# Nanobody design against a DUF3426 domain-containing protein

The target was a DUF3426 domain-containing protein from Pseudomonadota.

Target sequence, possibly a single domain: MFAAEPLYRALCMLLPCRSAPQQETASIGVTEVILRPLPANGLRLDAMLVNRSPAPQPLPSIRIEFTDLEGRAVAARTLAPDQYLAANTPRHLQGRQSLHLALELRDPGPEAVSYRIVSLE

Starting nanobody, numbered sequentially rather than by an antibody scheme: EVQLVESGGGLVQPGGSLRLSCAASGVTSNIIAMGWFRQAPGKGREFVATHAFPIGPGRTNYADSVKGRFTISRDNAGNSVYLQMNSLRAEDTAVYYCLFLGRSPYNKDSDYRYWGQGTQVTVSS

Predicted complex (target, then binder):
């Protein structure tokens, strides 16, 4: 009666079958995201990292995933603090403070109509 | 709650034109993209066109098979999307579906998809 699905089981072995959204558990959130096209297939990302905790928190890696109209991923990038911070910038965000994040990325192209951005802690 | 109503389908001769419309009823705030898909008999659903807003002033994308012949547009209020189809060919015969993509205002990394019921386009002599 139940279906034994070799493809389903193989996918569960190769990929996580279930993962919690990282954004729901992060003490540092990403807000006020603006994406603008740049020349030469570039894309400018502006956002705010916000420490919602009263305590200092380490700055996290940031993941951005671009999706098409049907919700399928077409591109993704993960950026460590070394990749989004200027040199000599502290690696912690004080309690309740915010940090402006500005990046240039490769434009994933016109198939990308939506995006998700989360902190990974 | 939000419902999409498609219109403008019908029978047309090769080389002719049709204009499809898709109107949303209900709350349409936070719509970030609109698009058209089609499904011919015995085939899978295929992408036709998008108009998306979250990057810059908005941008369009078309399937290669329709570039130069089809144009997607919307009204200023964002409640309706249109597909102008020119130089129609027999291979354009399909049920055409519109899709609106909305983003949750509560930043839950969830997008909502609203599909129309479809409108038949038949290109035949």
């Amino acid at each position: 009666m139940f279906a034994a699905e070799p493809l389903y089981r193989a996918l569960c072995m190769l990929l996580p079958c279930r993962s919690a959204p990282q954004q729901e558990t992060a003490s540092i959130g990403v807000t006020e995201v603006i994406l603008r096209p740049l020349p030469a297939n570039g894309l400018r990302l502006d956002a705010m990292l916000v420490n919602r905790s009263p305590a200092p928190q380490p700055l996290p890696s940031i993941r951005i995933e671009f999706t098409d109209l049907e919700g399928r991923a077409v591109a993704a990038r993960t950026l460590a603090p070394d990749q989004y911070l200027a040199a000599n910038t502290p690696r912690h965000l004080q309690g309740r403070q915010s940090l402006h994040l500005a990046l240039e990325l490769r434009d994933p192209g016109p198939e990308a109509v939506s995006y998700r951005i989360v902190s990974l802690e | 709650e939000v419902q999409l109503v498609e219109s403008g389908g019908g029978l047309v001769q090769p080389g002719g034109s049709l204009r499809l419309s898709c109107a949303a009823s209900g709350v349409t705030s936070n719509i970030i993209a609109m698009g058209w898909f089609r499904q011919a008999p015995g085939k899978g659903r295929e992408f036709v066109a998008t108009h998306a807003f979250p990057i810059g002033p908005g941008r369009t994308n078309y399937a290669d098979s329709v570039k130069g012949r089809f144009t997607i547009s919307r009204d200023n209020a964002g409640n309706s999307v249109y597909l102008q189809m020119n130089s129609l060919r027999a291979e354009d015969t399909a049920v055409y579906y519109c899709l609106f993509l909305g983003r949750s205002p509560y930043n839950k990394d969830s997008d909502y998809r609203y599909w129309g019921q479809g409108t038949q386009v038949t290109v035949s002599s």

All structures and binding outcomes here were predicted, and none was measured.

## CDR contacts with the target's strands and loops

The first candidate combined Ala33Trp and Asp109Trp, and was a far poorer predicted binder than the starting design, which remained the template (the best design so far). Binder Ala33 had rested against target Val113, and binder Asp109 against target Arg116. The candidate could not be placed reliably on the target. Either tryptophan may have been too bulky for its site.

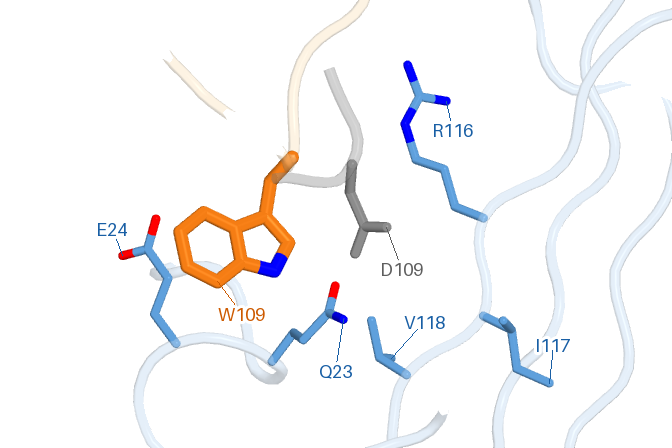
Asp109Trp overlaid on the template's pose near target Arg116, Ile117 and Val118, with the old side chain in gray, the new one in orange and target residues in blue. Throughout, dashed lines are the polar contacts of just the one model drawn; the text follows the consensus of the predictions, so the two can differ.

With Arg59Asn and Arg113Ser, the modelled interface deteriorated sharply. Binder Arg59 had formed a salt bridge with target Asp107 and a hydrogen bond to the backbone of target Gly109. Binder Arg113 had hydrogen-bonded to the backbone of target Leu69 and lain against Glu70. No dependable complex emerged, plausibly because short, neutral side chains offered neither the reach nor the charge for these acidic loops.

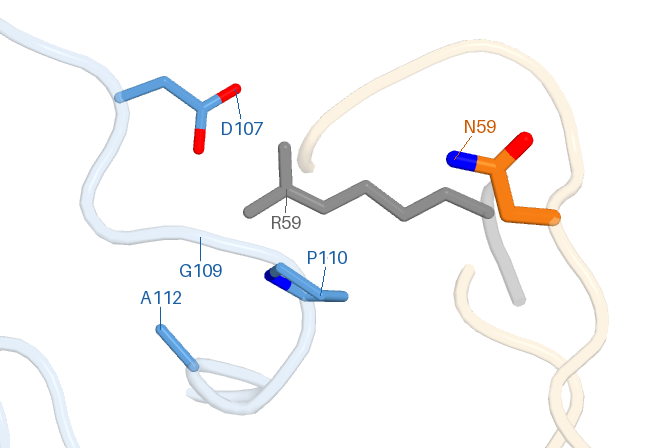
Arg59Asn beside target Asp107, Gly109 and Pro110.

Gly56Arg with Leu99Trp was expected to reduce affinity greatly. Binder Gly56 had shared a backbone hydrogen bond with target Leu35, while binder Leu99 had met target Leu69. The new binding mode was unresolved, but both changes added considerable volume where the chains already touched.

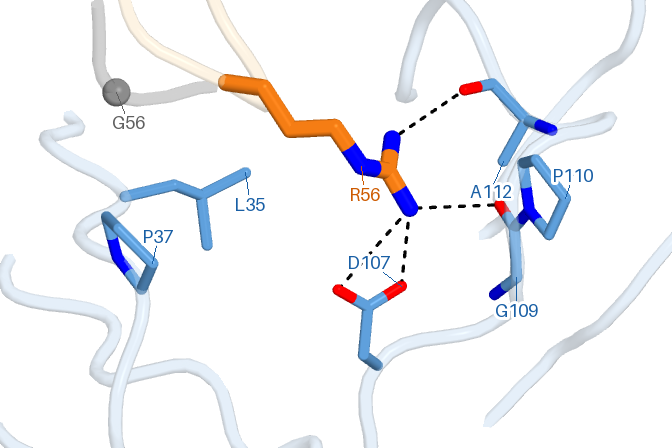
Gly56Arg near target Leu35, Pro37 and Asp107.

Arg59Tyr and Arg113Tyr together gave a much poorer predicted binder. With no credible pose, it was unclear whether the arginines' contacts with the target loops around Asp107 and Glu70 had any substitute. Tyrosine is large and can donate a hydrogen bond, but its lack of positive charge may have mattered.

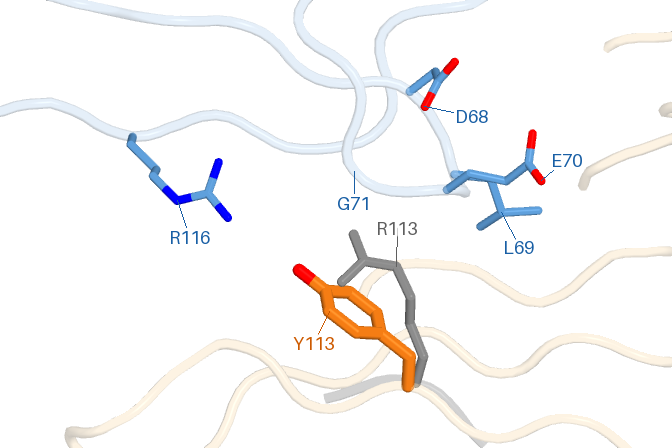
Arg113Tyr overlaid on the template's pose near target Asp68, Leu69 and Glu70.

## CDR2 and the target's hydrophobic strand residues

When Pro54Gly was paired with Ile55Leu, the modelled interface improved. Binder Pro54 had lain against target Val113 and Tyr115, whereas glycine only grazed Val113. Binder Ile55 had contacted target Leu35, but leucine settled among target Phe66, Ala112, Val113, Ser114 and Tyr115. Binder Pro57 also gained contact with target Pro37, and binder Gly56 lost its backbone bond to target Leu35.

Replacing a rigid proline with glycine may have let the loop seat leucine in this largely hydrophobic patch, although neither change was tested alone. The candidate became the template, carrying both changes forward.

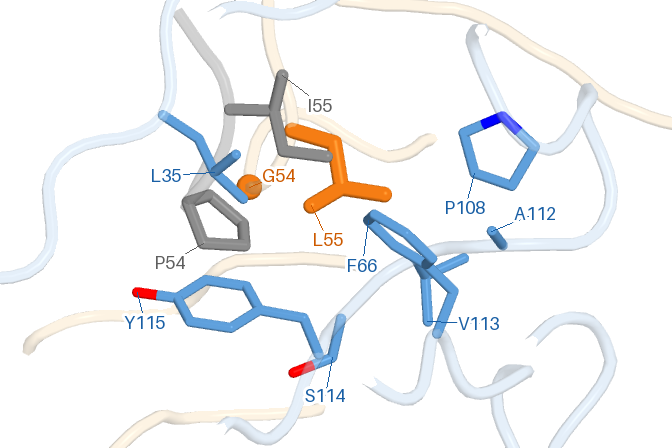
Pro54Gly and Ile55Leu with target Leu35, Phe66, Val113 and Tyr115.

Leu55Val with Asp109Leu left predicted binding about level, and the template was kept. Valine preserved most of leucine's contacts, exchanging target Tyr115 for Leu43, which suggested that the patch accepted a smaller branched hydrophobic residue. Binder Asp109 had no consistent partner in this template, and leucine there only brushed target Arg116 and Ile117.

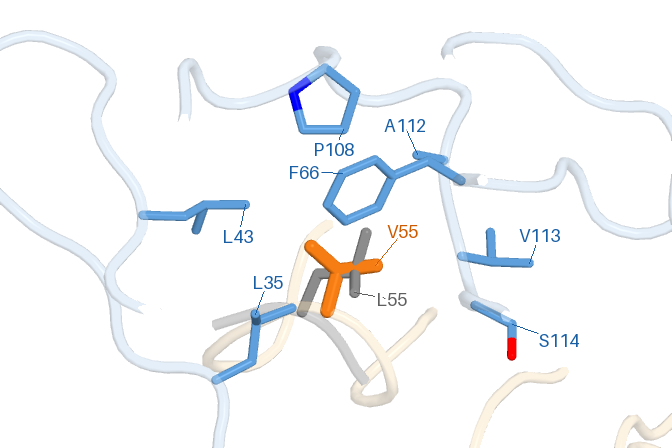
Leu55Val among target Leu43, Phe66, Ala112 and Val113.

The candidate carrying Pro57Glu and Leu99Tyr was a far poorer predicted binder. The replaced residues had made nonpolar contacts with target Pro37 and Leu69, respectively, and no trustworthy pose remained. Crowding by tyrosine would fit the earlier result with Leu99Trp, but the new negative charge could also have contributed.

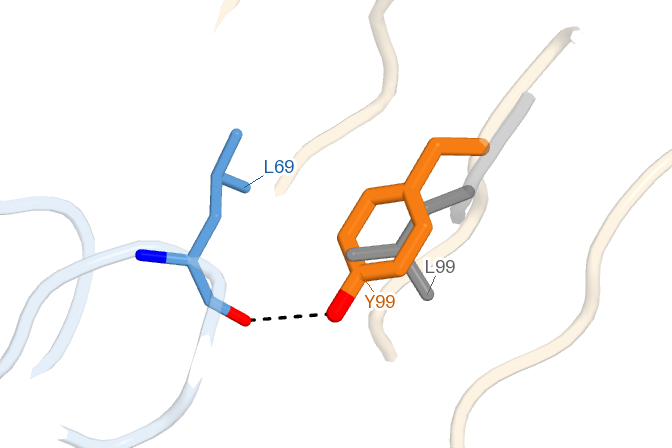
Leu99Tyr next to target Leu69.

Gly35Tyr and Leu55Tyr made the modelled interface deteriorate severely. Binder Gly35 had sat just within reach of target Leu69, and binder Leu55 had occupied the patch by target Phe66. The candidate found no convincing placement, perhaps because one or both sites lacked room for an aromatic ring.

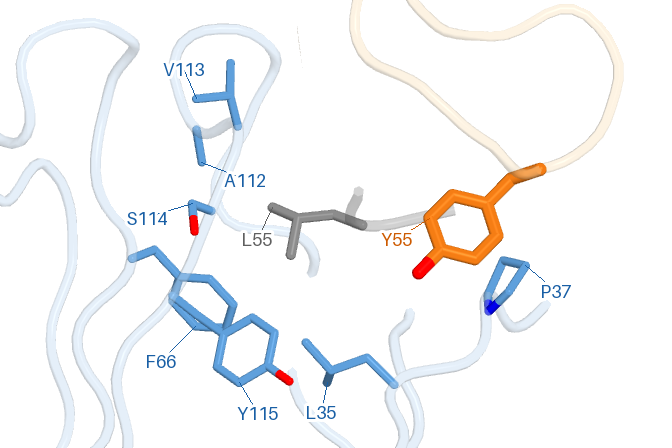
Leu55Tyr overlaid on the template's pose near target Leu35, Phe66 and Tyr115.

Thr50Ile with Leu55Met was expected to reduce affinity. Binder Thr50 had only skimmed target Leu69 and Val113, and isoleucine pressed more firmly on Leu69. Methionine stayed in leucine's patch, adding target Leu35 and Pro108 but leaving Tyr115. Elsewhere, binder Phe47 reached target Leu69, and binder Asn107 hydrogen-bonded to the backbones of target Val30 and Ile117. However, binder Ile32, Ala33 and Asn61 lost target Ser114, Val113 and Pro110, respectively. The binder appeared to have shifted, with the gains failing to repay the losses.

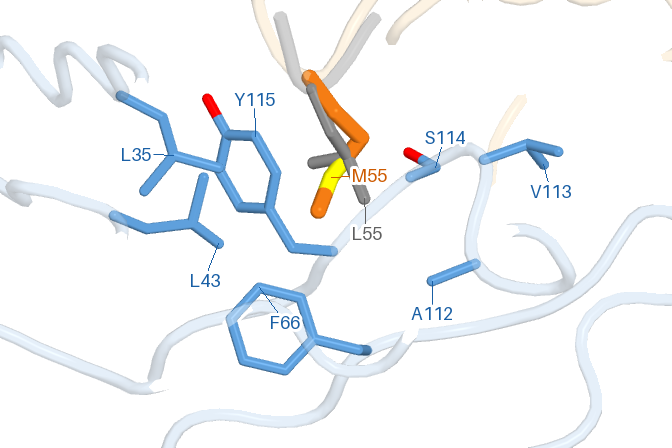
Leu55Met among target Leu35, Phe66, Ala112 and Val113.

## Around target Leu69, Asp107 and Ser114

Combining Ala52Trp and Arg113Thr produced a much poorer predicted binder. Binder Ala52 had fitted against target Val113, and binder Arg113 had held the target loop at Leu69 and Glu70. Without a reliable structure, a clash from tryptophan could not be distinguished from the loss of arginine's reach and charge.

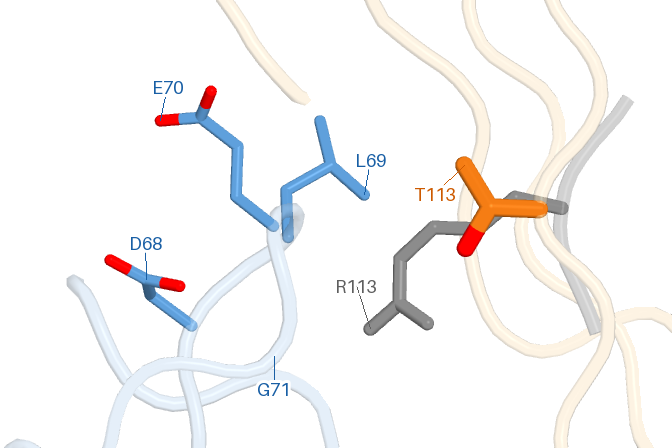
Arg113Thr overlaid on the template's pose beside target Asp68, Leu69 and Glu70.

A large reduction in affinity was expected from Gly35Asp with Arg59Asn. No pose was well supported. The pair removed the charge that had complemented target Asp107 and introduced a carboxylate near hydrophobic target Leu69, either of which could have been costly.

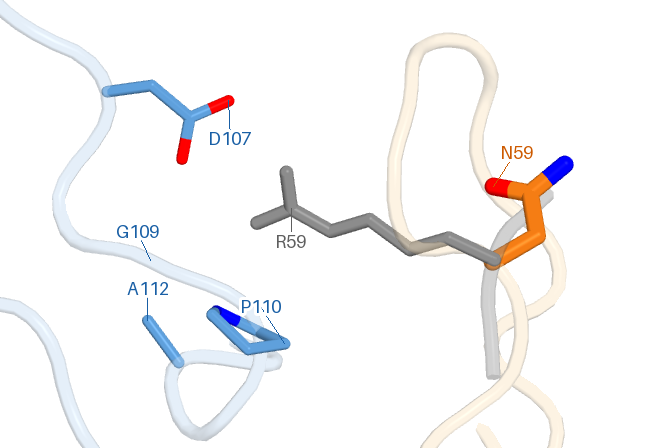
Arg59Asn overlaid on the template's pose near target Asp107, Gly109 and Pro110.

With Gly35Thr and Lys108Arg, the modelled interface deteriorated greatly. The binder's placement became uncertain. Since binder Lys108 had no lasting target contact and arginine kept its charge, suspicion fell on threonine near target Leu69. Every replacement of binder Gly35 accompanied a large setback, suggesting little room there, although none was made alone.

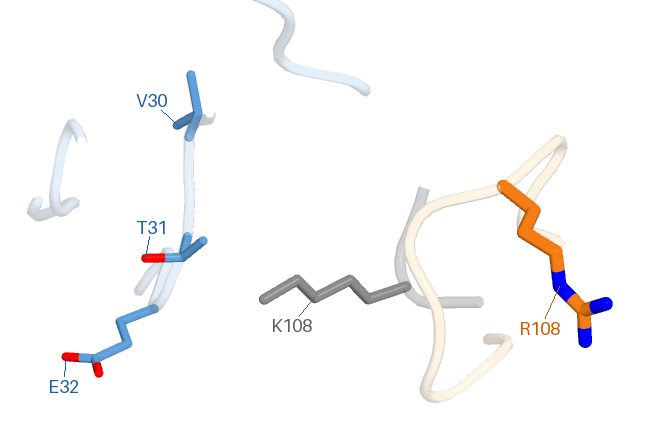
Lys108Arg overlaid on the template's pose near target Val30, Thr31 and Glu32.

Leu55Ser plus Arg103Ile yielded a far poorer predicted binder. Binder Arg103 had hydrogen-bonded to target Ser114 and the backbone of Tyr115 while also lying against Tyr115. Isoleucine's side chain cannot form those bonds, and serine offers little nonpolar surface to the target's Phe66 patch. Either could explain why no clear binding mode appeared.

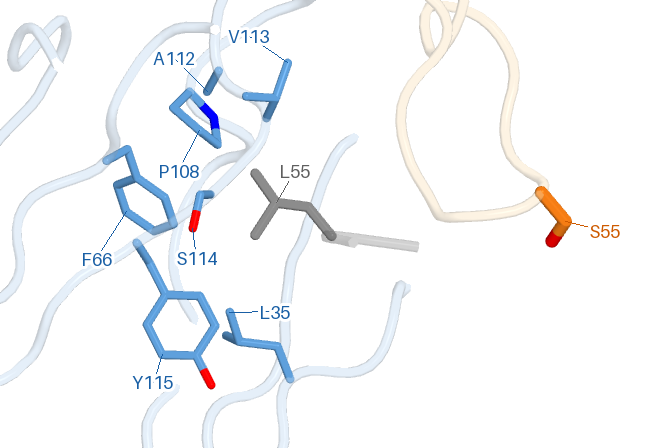
Leu55Ser overlaid on the template's pose among target Phe66, Ala112, Val113 and Tyr115.

Arg59Asn and Leu101Trp were expected to reduce affinity steeply. The template's salt bridge to target Asp107 was no longer possible, and a large ring replaced a leucine that had fitted against target Leu69. The complex was too uncertain to interpret, and the other candidates with Arg59Asn had fared similarly, so tryptophan's share was unknown.

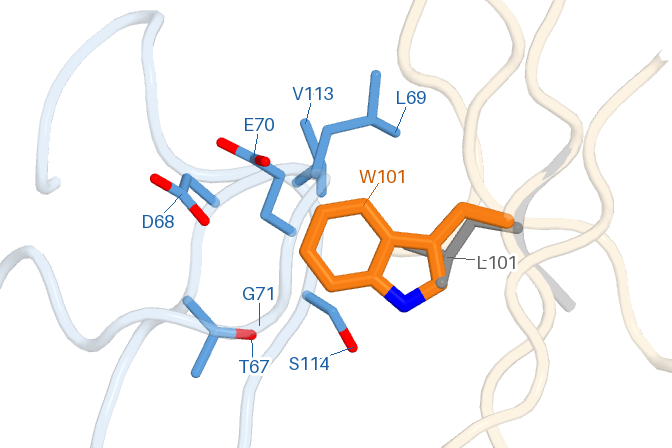
Leu101Trp overlaid on the template's pose near target Thr67, Leu69 and Val113.

The pairing of Leu101Ile and Asp109Leu gave a poorer predicted binder. Isoleucine still met target Leu69, as binder Phe47 now did too, while the previously unengaged binder position 109 made glancing contact with target Val30, Val33, Tyr115 and Ile117. Binder Ile32 lost its contact with target Ser114, and binder Arg113 no longer lay against target Glu70. Asp109Leu had appeared in a neutral candidate, so isoleucine's different branching was a possible cause, though not an established one.

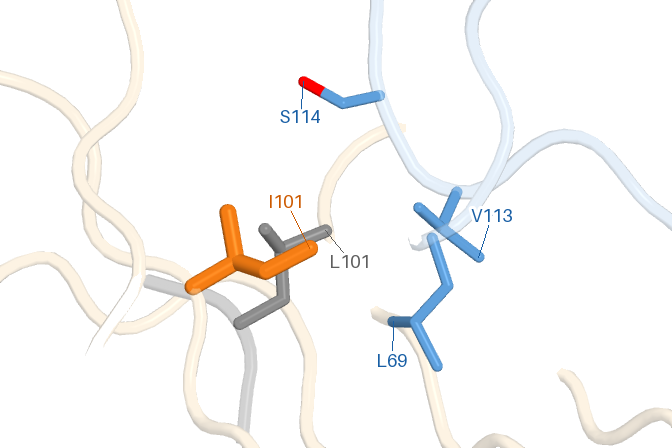
Leu101Ile with target Leu69, Val113 and Ser114.

The modelled interface deteriorated sharply with Arg59Leu and Leu99Ile. Isoleucine maintained the contact with target Leu69, but binder Leu59 found no stable partner in place of arginine's bonds to target Asp107 and Gly109. Binder Leu55 also came away from target Phe66. The lost salt bridge was the likeliest explanation, consistent with every candidate that replaced Arg59.

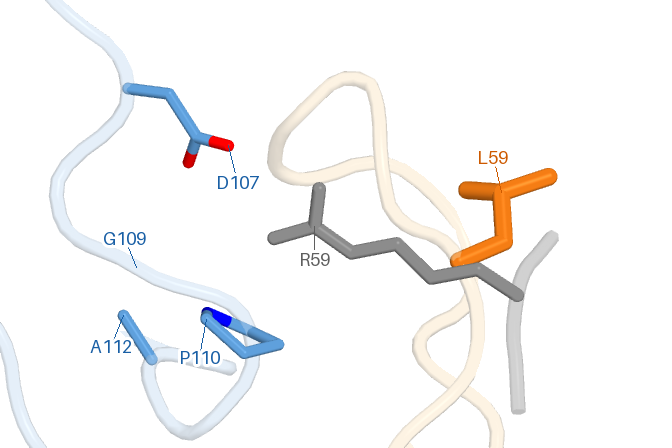
Arg59Leu beside target Asp107, Gly109 and Pro110.

## CDR3 and the target strand from Ser114 to Ile117

Pro57Lys with Asp109Asn was expected to enhance affinity. Lysine kept proline's contact with target Pro37. Where binder Asp109 had lacked a regular partner, asparagine lay against target Arg116 and hydrogen-bonded to the backbone of target Ile117. Binder Ala33 lost its contact with target Val113.

Unlike aspartate, asparagine can donate a side-chain hydrogen bond as well as accept one, which may have suited the strand's backbone. The pair also made the binder more positive, so the gain could not be assigned to either change. Both were carried into the new template.

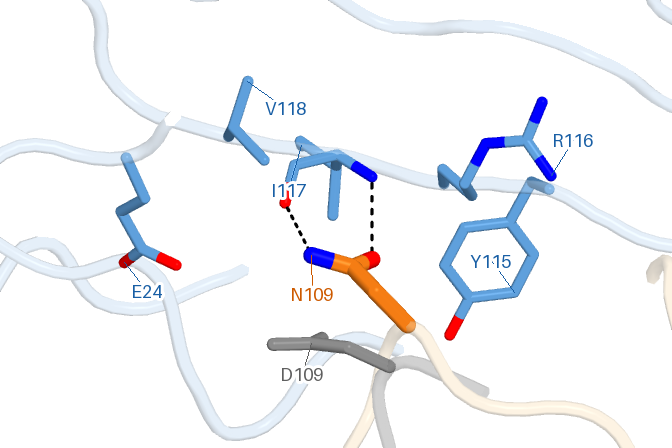
Asp109Asn alongside target Tyr115, Arg116 and Ile117.

After Lys108Pro and Asp111Lys, predicted binding was essentially unchanged, and neither change was kept. Proline reached target Tyr115 from a previously unengaged position. Binder Asp111's hydrogen bond to target Ser114 gave way to one from lysine to the backbone of target Tyr115. Meanwhile, binder Arg103 lost its own bond to that backbone, and binder Thr50 lost contact with target Leu69. The gains and losses seemed to cancel.

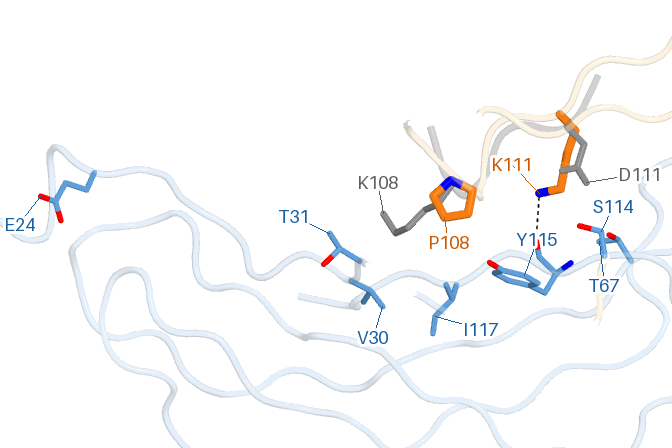
Lys108Pro and Asp111Lys near target Ser114, Tyr115 and Ile117.

## The whole interface

The best design carried Pro54Gly, Ile55Leu, Pro57Lys and Asp109Asn. It was a far better predicted binder than the starting nanobody, with moderate confidence in its modelled interface.

Final sequence: EVQLVESGGGLVQPGGSLRLSCAASGVTSNIIAMGWFRQAPGKGREFVATHAFGLGKGRTNYADSVKGRFTISRDNAGNSVYLQMNSLRAEDTAVYYCLFLGRSPYNKNSDYRYWGQGTQVTVSS

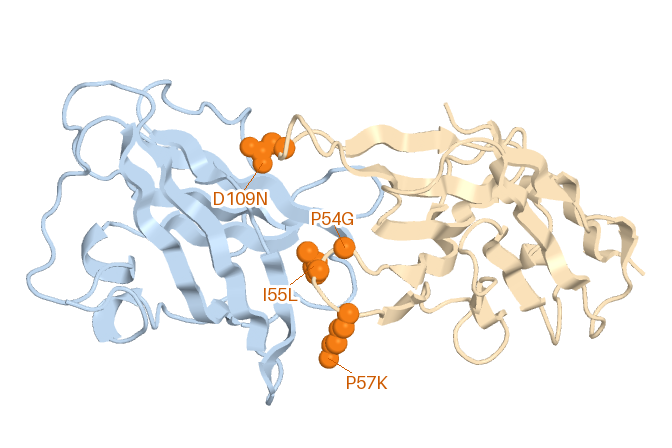
The final complex, with the target in pale blue, the binder in pale orange and side chains that differ from the start as orange spheres.

Because changes always came in pairs, the preferences of individual positions remained inferences. The predictions favored a branched hydrophobic residue at binder position 55, leucine or valine following Gly54, to meet target Phe66, Ala112 and Val113. They also favored a close fit around target Leu69, supplied by binder Phe37, Thr50, Leu99 and Leu101, with glycine retained at binder position 35.

Around these nonpolar contacts, the predictions favored arginines facing the acidic loops: binder Arg59 at target Asp107, and binder Arg45 and Arg113 at target Glu70. Along the target strand from Ser114 to Ile117, they favored hydrogen-bonding side chains, provided by binder Arg103, Asn109 and Asp111.

The predictions argued against replacing binder Arg59, Arg103 or Arg113, against large aromatic residues at binder positions 33, 35, 52, 55, 99 and 101, and against serine or methionine at binder position 55. Added contacts were not enough in themselves, since several candidates gained new ones while giving up others and were no better as predicted binders.